The target was subunit E of the V-type proton ATPase from Hathewaya: MSNLENLTSKILEDSKVKAEEILQKAKEEADKILKQKSDSAEAVKKSFIDKAMAEAESKKARIISNAELKGRNIKLKAKQQVIADVYSKAVEELGNMSAEEFKAYLKNNVESLKLSGGEEIILSEKFKSVIDDNMINELKLVRSNDNREIPEGFIIVCKGIEYNFTFEALVASMKKELEHEVASMLFQ

The starting point was a 63-residue minibinder: MRRPPEREVERLREELERSGGPNPDEPVALFFAIMAILTRMFGNGEEVEEFAERFRKSFLEEA

Predicted starting complex, target first:
Amino acid sequence: MSNLENLTSKILEDSKVKAEEILQKAKEEADKILKQKSDSAEAVKKSFIDKAMAEAESKKARIISNAELKGRNIKLKAKQQVIADVYSKAVEELGNMSAEEFKAYLKNNVESLKLSGGEEIILSEKFKSVIDDNMINELKLVRSNDNREIPEGFIIVCKGIEYNFTFEALVASMKKELEHEVASMLFQ
Amino acid sequence: MRRPPEREVERLREELERSGGPNPDEPVALFFAIMAILTRMFGNGEEVEEFAERFRKSFLEEA
């Protein structure tokens, strides 16, 4: 073998070593890129899961809070309805007063107004027959020509002003005074 | 406003509880409201006592 063949073989071997080094570096760079992409994808996945979990916990807390508020509002509305029933029944029971009790109620309120005389009275249907013309005249009143239906009780019309003595109006005027005590008795 | 009815309200509650009937709280609250309204209407007169007694008896008969 000549010195030329030895030199040629050396050049080929050196080229193989360089080619192998280039391939190894390319493989190492590819592995590095794959690892960086994998780590980046894993971080994005973790961030997405962490955000989804935080959002789920926030939504859960809002659902529970809204349910608690709704429950309190339902309970409050139920309590208010029971209170309203007490007042409605009170109005009904006042409508069941005797003729003598109604006459006393009428007389007391008309006298307390200290009217000049000649004022009009409107009686509810139930009490129209209870109060005769003698009592109307004694109280210095005149039956109104206004045949409108009113809640149980009576109305006095004086100079275009209506004094409402219906039981519904009386109970309504007292609601604020009675509210705390009535609620206390119902819901302790 | 709560002056004379307080004793009568307590008495009604005790009577309803002794009867073993349903929850006395609503009848007691209604009786208190009626007593307060009647006191506004008539003061401490005979009408208050007569009406209240009829009303109280009606609750005890329902029990």

The site was a largely helical surface formed by two stretches of the target, roughly V86 to N109 and F167 to Q188. It offered hydrophobic side chains such as L94, L170, L178 and M185, bordered by the charges of K89, E93, E101 and E177. The binder laid its second helix across it, with the first and third helices at the flanks. Below, positions up to 63 are the binder's and higher numbers are the target's. All structures and effects on binding were computed, and none was measured in the laboratory.

The first design changed A to V at position 29 and E to D at position 47. In the starting binder, which served as parent, A29 lay against the target's L186 and E47 against A104. The variant was dropped, with far worse predicted binding. It could not be placed reliably on the target, so either crowding by the branched valine or the shorter acid could have been responsible.

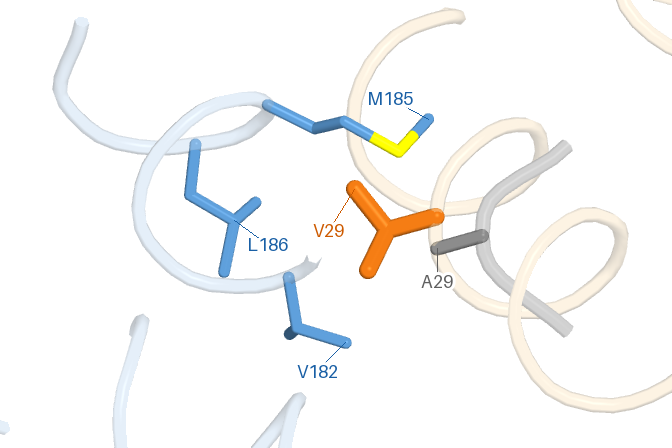
A to V at position 29 near target V182, M185 and L186, with the old side chain gray, the new one orange and target residues blue. Each close-up shows one of several predicted models, with close polar atoms joined by dashes; only those that persist from model to model count as bonds in the text.

Next came D to L at position 25 and F to M at position 51. D25 had hydrogen-bonded to the target's Q188, while F51, on the third helix, rested on M97 and E101. These mutations severely compromised predicted affinity, and the binding mode became uncertain. Leucine cannot make the aspartate's hydrogen bond, one possible cost.

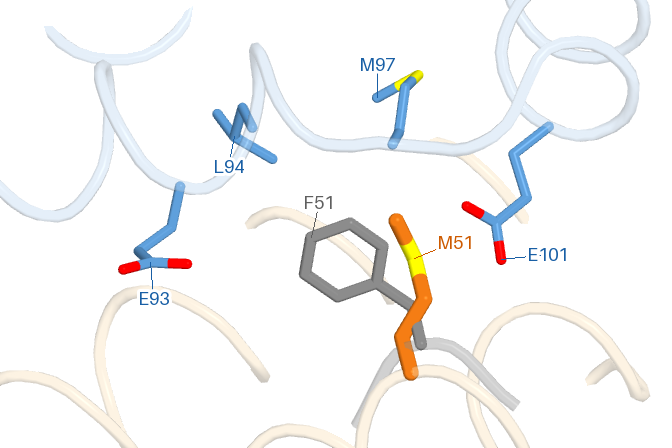
F to M at position 51, with target E93, L94, M97 and E101.

The third design combined L to V at position 38, which only grazed L94, with E to W at position 47, beside A104. In silico, affinity fell far below the parent's. No trustworthy complex emerged, although a bulky indole may have been hard to fit in place of a flexible glutamate.

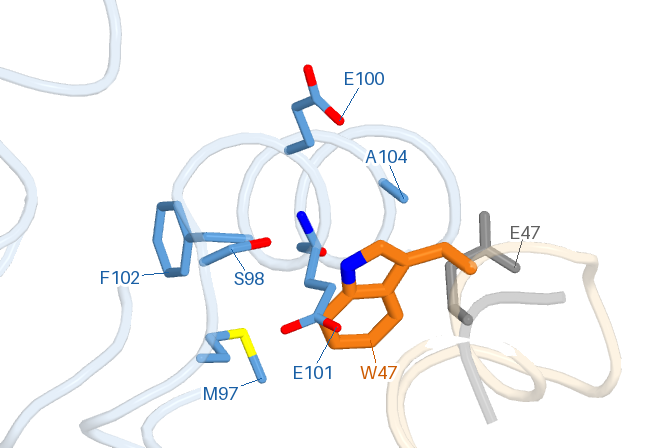
E to W at position 47, overlaid on the parent's pose, with target M97, E100, E101 and A104.

Another design took R to Q at position 40 and F to E at position 51. R40 had lain along the target's M174 and formed a salt bridge with E177, and F51 had covered M97 and E101. Introducing the pair sharply lowered predicted affinity and left the pose unresolved. Both were plausible liabilities, since glutamine gives up the charge pair and glutamate would bring an acid close to E101.

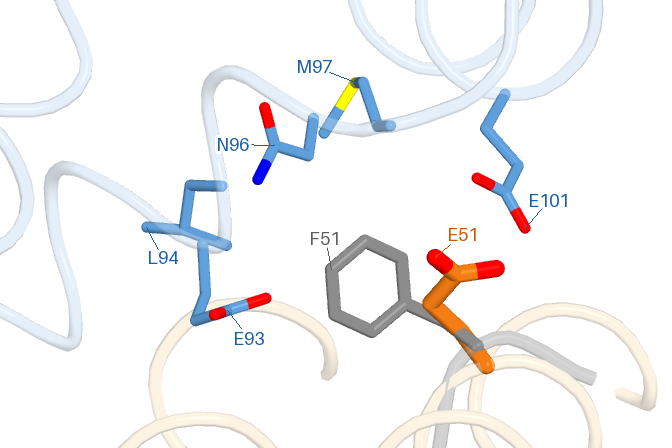
F to E at position 51, overlaid on the parent's pose, with target E93, M97 and E101.

The residues facing L186 and A104 then changed again, with A to E at position 29 and E to L at position 47. This variant was predicted to bind far worse and had no dependable placement. A carboxylate would be a poor neighbor for L186, but position 47 had changed in both unsuccessful designs at position 29, so blame could not be assigned.

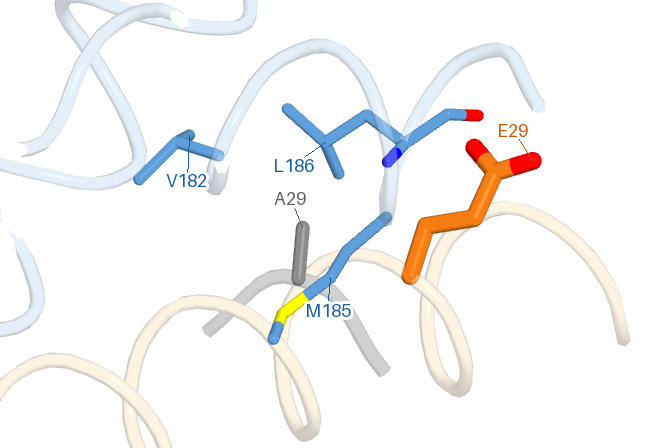
A to E at position 29, with target V182, M185 and L186.

Within the second helix, the next design changed A to P at position 33 and L to M at position 38. A33 had just brushed V86, L178 and V182, and L38 barely reached L94. The mutations cost a great deal of predicted affinity, leaving no credible complex. Proline lacks the amide hydrogen a helix needs and probably distorted the main binding element.

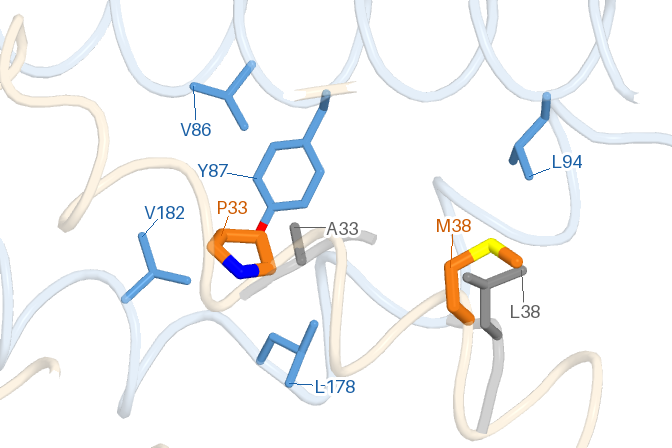
A to P at position 33 and L to M at position 38, with target V86, Y87, L94, L178 and V182.

Toward the N terminus came M to Y at position 1 and R to K at position 13. M1 had no consistent partner, and R13 lightly contacted M185 and Q188. Computed affinity declined relative to the parent. Y1 settled on M174, E177 and L178 and hydrogen-bonded to E181, but K13 disengaged and the binder's M41 lost M97 and F167. The gain at the edge may have come at the expense of more central packing.

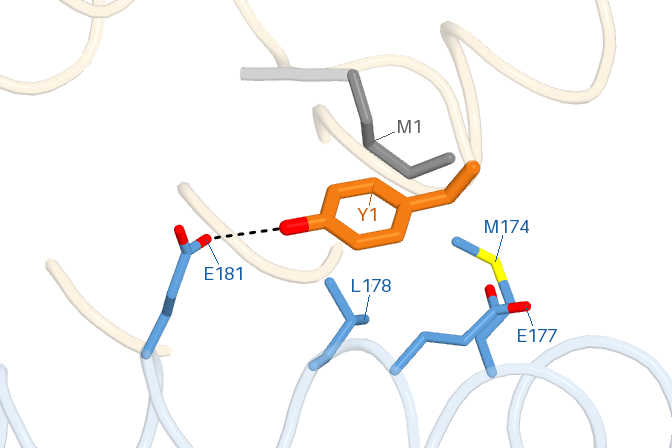
M to Y at position 1, with the old binder overlaid on the new pose, beside target M174, E177, L178 and E181.

On the third helix, one design paired F to L at position 51 with R to K at position 54. F51 had touched M97 and E101, and R54 had formed a salt bridge with E101. The substitutions lowered predicted affinity. L51 kept E101 but lost M97, while K54 merely skimmed N96. Both replacements have less reach, which probably mattered even though hydrophobicity and charge were conserved.

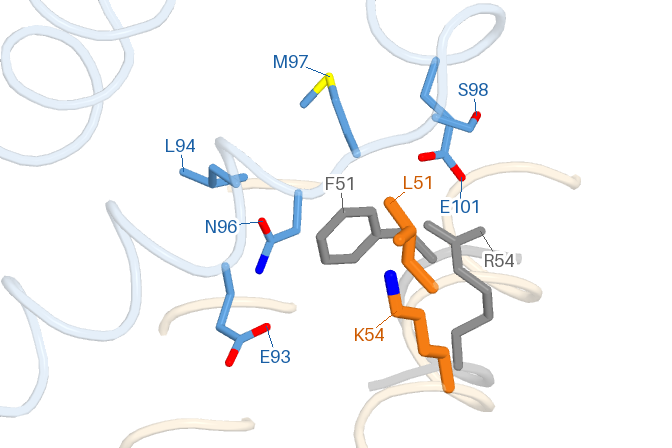
F to L at position 51 and R to K at position 54, with target N96, M97 and E101.

L to M at position 30 came with F to K at position 55. L30 had nestled among V86, K89 and A90, and F55 had leaned on E93. The variant was set aside for weaker predicted binding. K55 gained a salt bridge with E93, but M30 retained only K89. An exposed charge pair perhaps could not repay the lost nonpolar packing.

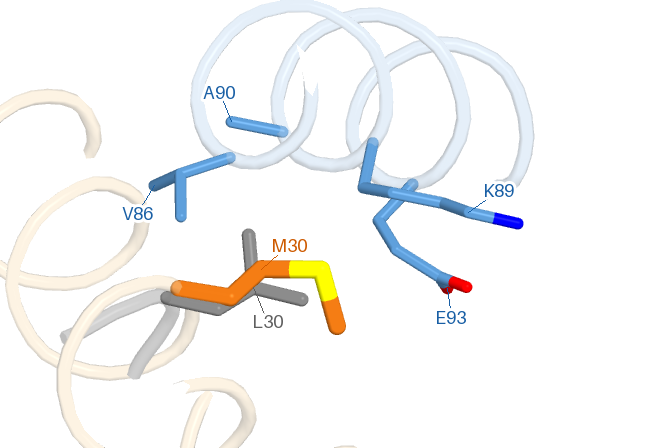
L to M at position 30, with target V86, K89, A90 and E93.

The tenth design changed V to A at position 9, against M185, and A to I at position 33, loosely facing V86, L178 and V182. The mutations boosted predicted affinity, and this design became the parent. A9 still touched M185, while I33 engaged Y87, A90 and V182. Elsewhere, the binder's R13 hydrogen-bonded to the M185 backbone, V28 reached M185 and E26 met V86. Isoleucine probably filled an underpacked hollow, though the smaller A9 may also have let the binder seat closer.

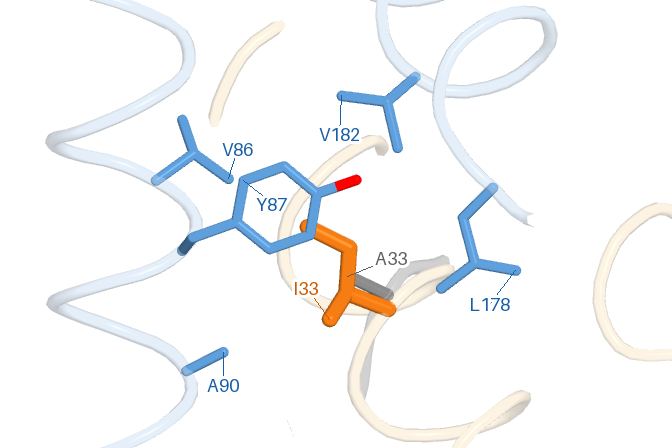
A to I at position 33, with target V86, Y87, A90, L178 and V182.

On that background came F to W at position 32 and M to F at position 41. F32 had spanned L178, E181, V182 and M185, and M41 had contacted Y105 and L170. Modelled affinity slipped below the parent's. W32 lost L178 and V182, while F41 lay against L170 and M174 and made backbone hydrogen bonds with N108 and N109. Binder residues A29 and F42 gained contacts, but A9, R13 and V28 all released M185, suggesting that the larger rings shifted the binder.

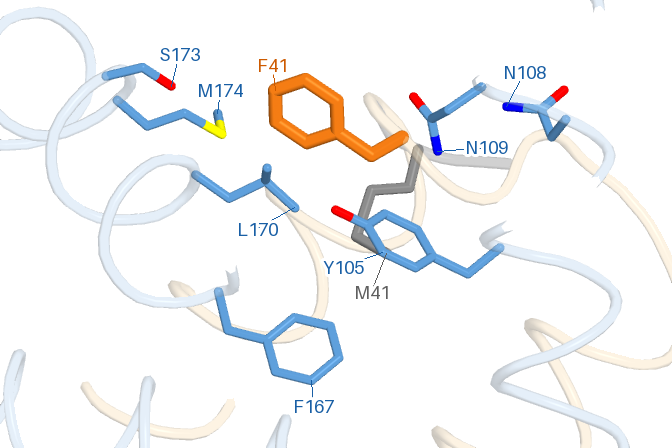
M to F at position 41, with target Y105, N108, N109, L170 and M174.

A broader design changed R to M at position 13, E to S at position 26, A to V at position 29 and F to Y at position 55. The old residues had, respectively, bonded to the M185 backbone, bridged to K89 while touching V86, contacted L186 and rested on E93. Together the changes greatly lowered predicted affinity and left the pose in doubt. Losing the polar anchors could explain that, though valine at position 29 was again a suspect.

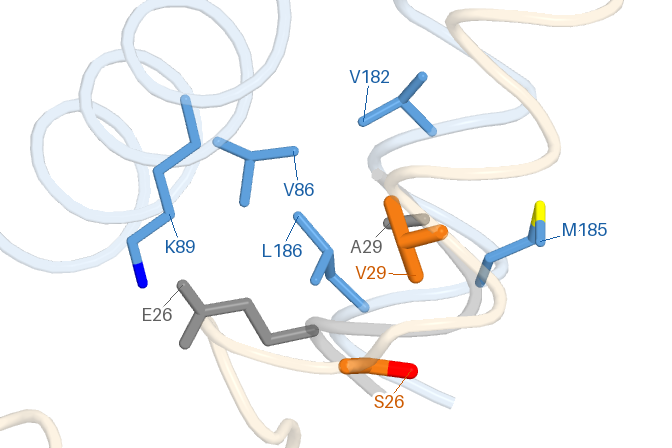
A to V at position 29 and E to S at position 26, with target V86, K89, M185 and L186.

Then came I to Y at position 34, which had touched A90 and L94, and F to M at position 51, over M97 and E101. The variant was predicted to bind better and was kept as the new parent. Y34 lay against E93 and L94, M51 preserved the phenylalanine's partners, and the binder's I33 gained V86. Tyrosine may suit this boundary between nonpolar and charged surface. Methionine was tolerated here, which cast suspicion on the leucine at position 25 in the second design, although the backgrounds differed.

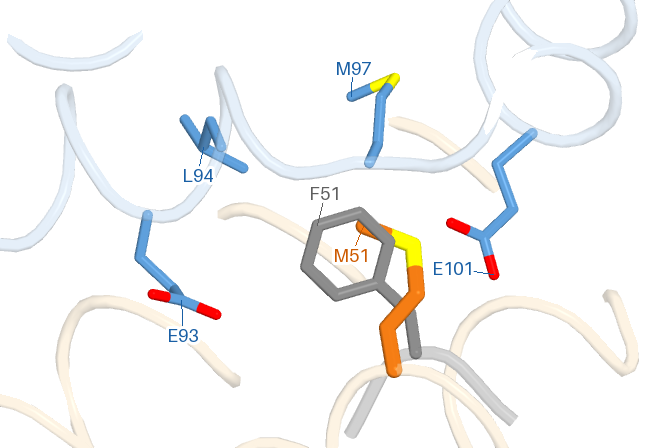
F to M at position 51, with target E93, L94, M97 and E101.

The following design changed E to D at positions 6 and 26, M to S at position 41 and F to Y at position 42. E6 had touched E181, and E26 had engaged V86 and K89. M41 had sat among L94, Y105, F167 and L170, with F42 against E101, A104 and Y105. These mutations badly compromised predicted affinity, and no convincing pose remained. Serine would leave a hydrophobic pocket largely empty, a likely but unisolated cause.

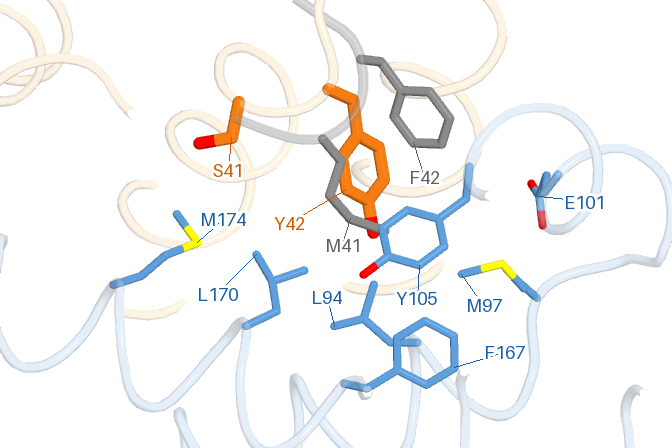
F to Y at position 42 and M to S at position 41, with target L94, E101, Y105, F167 and L170.

A to F at position 9 was tried with I to F at position 37. A9 now only brushed M185, whereas I37 was surrounded by L94, L170, V171 and M174. In silico, affinity dropped steeply from the parent's. F9 pressed on M185, F37 added Y105, and the binder's R3 bridged to E181. However, R13 and V28 lost M185 and M41 lost L94, so the added bulk may have pried neighboring residues off the target.

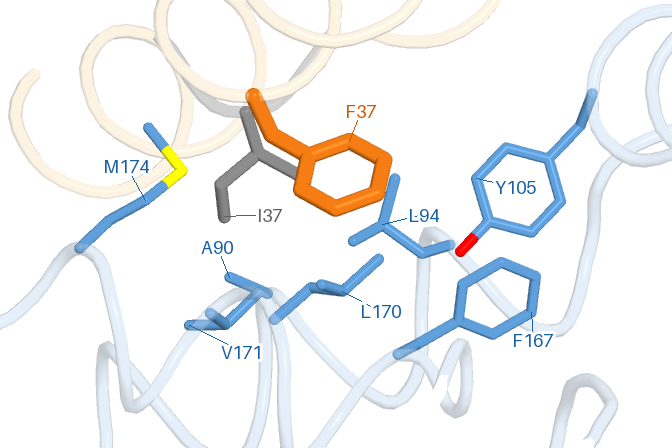
I to F at position 37, with target L94, Y105, L170, V171 and M174.

Another pair was E to K at position 26 and Y to F at position 34. E26 had contacted V86 and formed the salt bridge with K89, and Y34 had covered E93 and L94. Introducing them reduced predicted affinity. F34 kept the same partners, while K26 only glanced off V82, V86 and L186. Reversing the charge beside K89 seemed the likelier cause, though the missing hydroxyl could have contributed.

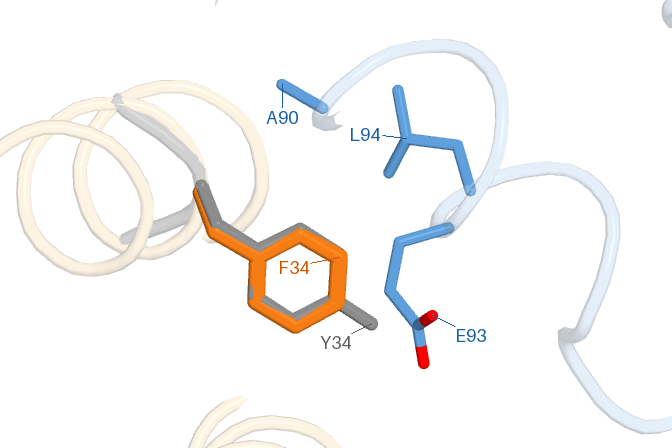
Y to F at position 34, with target A90, E93 and L94.

The next design changed G to A at position 21, I to A at position 37, F to L at position 55 and S to R at position 58. G21, in a loop, and S58 had no regular partners. I37 had contacted L94, L170, V171 and M174, and F55 had touched E93. The variant was a keeper, with better predicted binding. A21 stayed clear of the target, A37 retained only L94, L55 remained on E93, and R58 formed a salt bridge with E93. The binder's L38 gained L94 and R40 gained L170, while L30 lost V86 and E50 no longer sat near the like-charged E101. The electrostatics probably helped, and a smaller residue 37 may have let its neighbors approach.

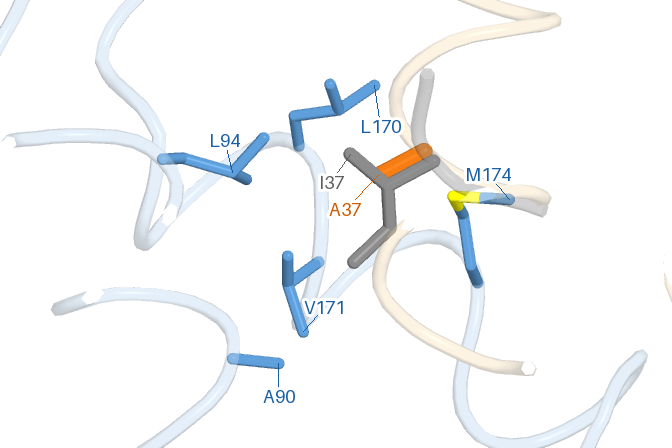
I to A at position 37, with target A90, L94, L170, V171 and M174.

That design was the best overall, with a confidently modelled interface and far better predicted binding than the start. It carried A9, A21, I33, Y34, A37, M51, L55 and R58: MRRPPEREAERLREELERSGAPNPDEPVALFFIYMAALTRMFGNGEEVEEMAERLRKRFLEEA

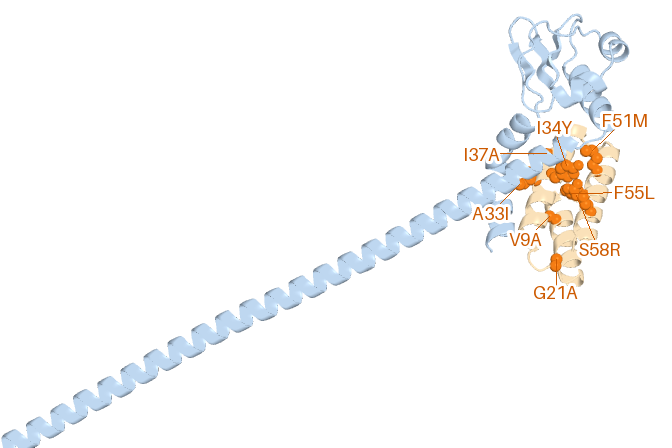
The final complex, with the target pale blue, the binder pale orange and side chains that differ from the start as orange spheres.

Because mutations always came in groups, the preferences at individual positions remained inferences. The predictions favored a continuous hydrophobic face on an unbroken second helix. On the binder, that meant F32 over L178, V182 and M185, a branched aliphatic residue at 33 against V86, Y87 and A90, and tyrosine at 34 beside E93 and L94. Flexible M41 reached toward F167 and L170, with F42 against A104 and Y105. Alanine suited positions 9, 29 and 37, and position 51 took phenylalanine or methionine, both able to reach M97.

Around that core, the predictions favored complementary charges: glutamate at 26 for the target's K89, and arginines at 40, 54 and 58 for E177, E101 and E93, with R13 bonding to the M185 backbone. They argued against proline in the central helix, larger rings at 9, 32, 37 or 41, a small polar residue at 41, and like charges facing K89 or E101. Designs that replaced D25 or E47 also fared poorly. New contacts tended to pay off in the models only when the packing around M185 and the central hydrophobic patch survived.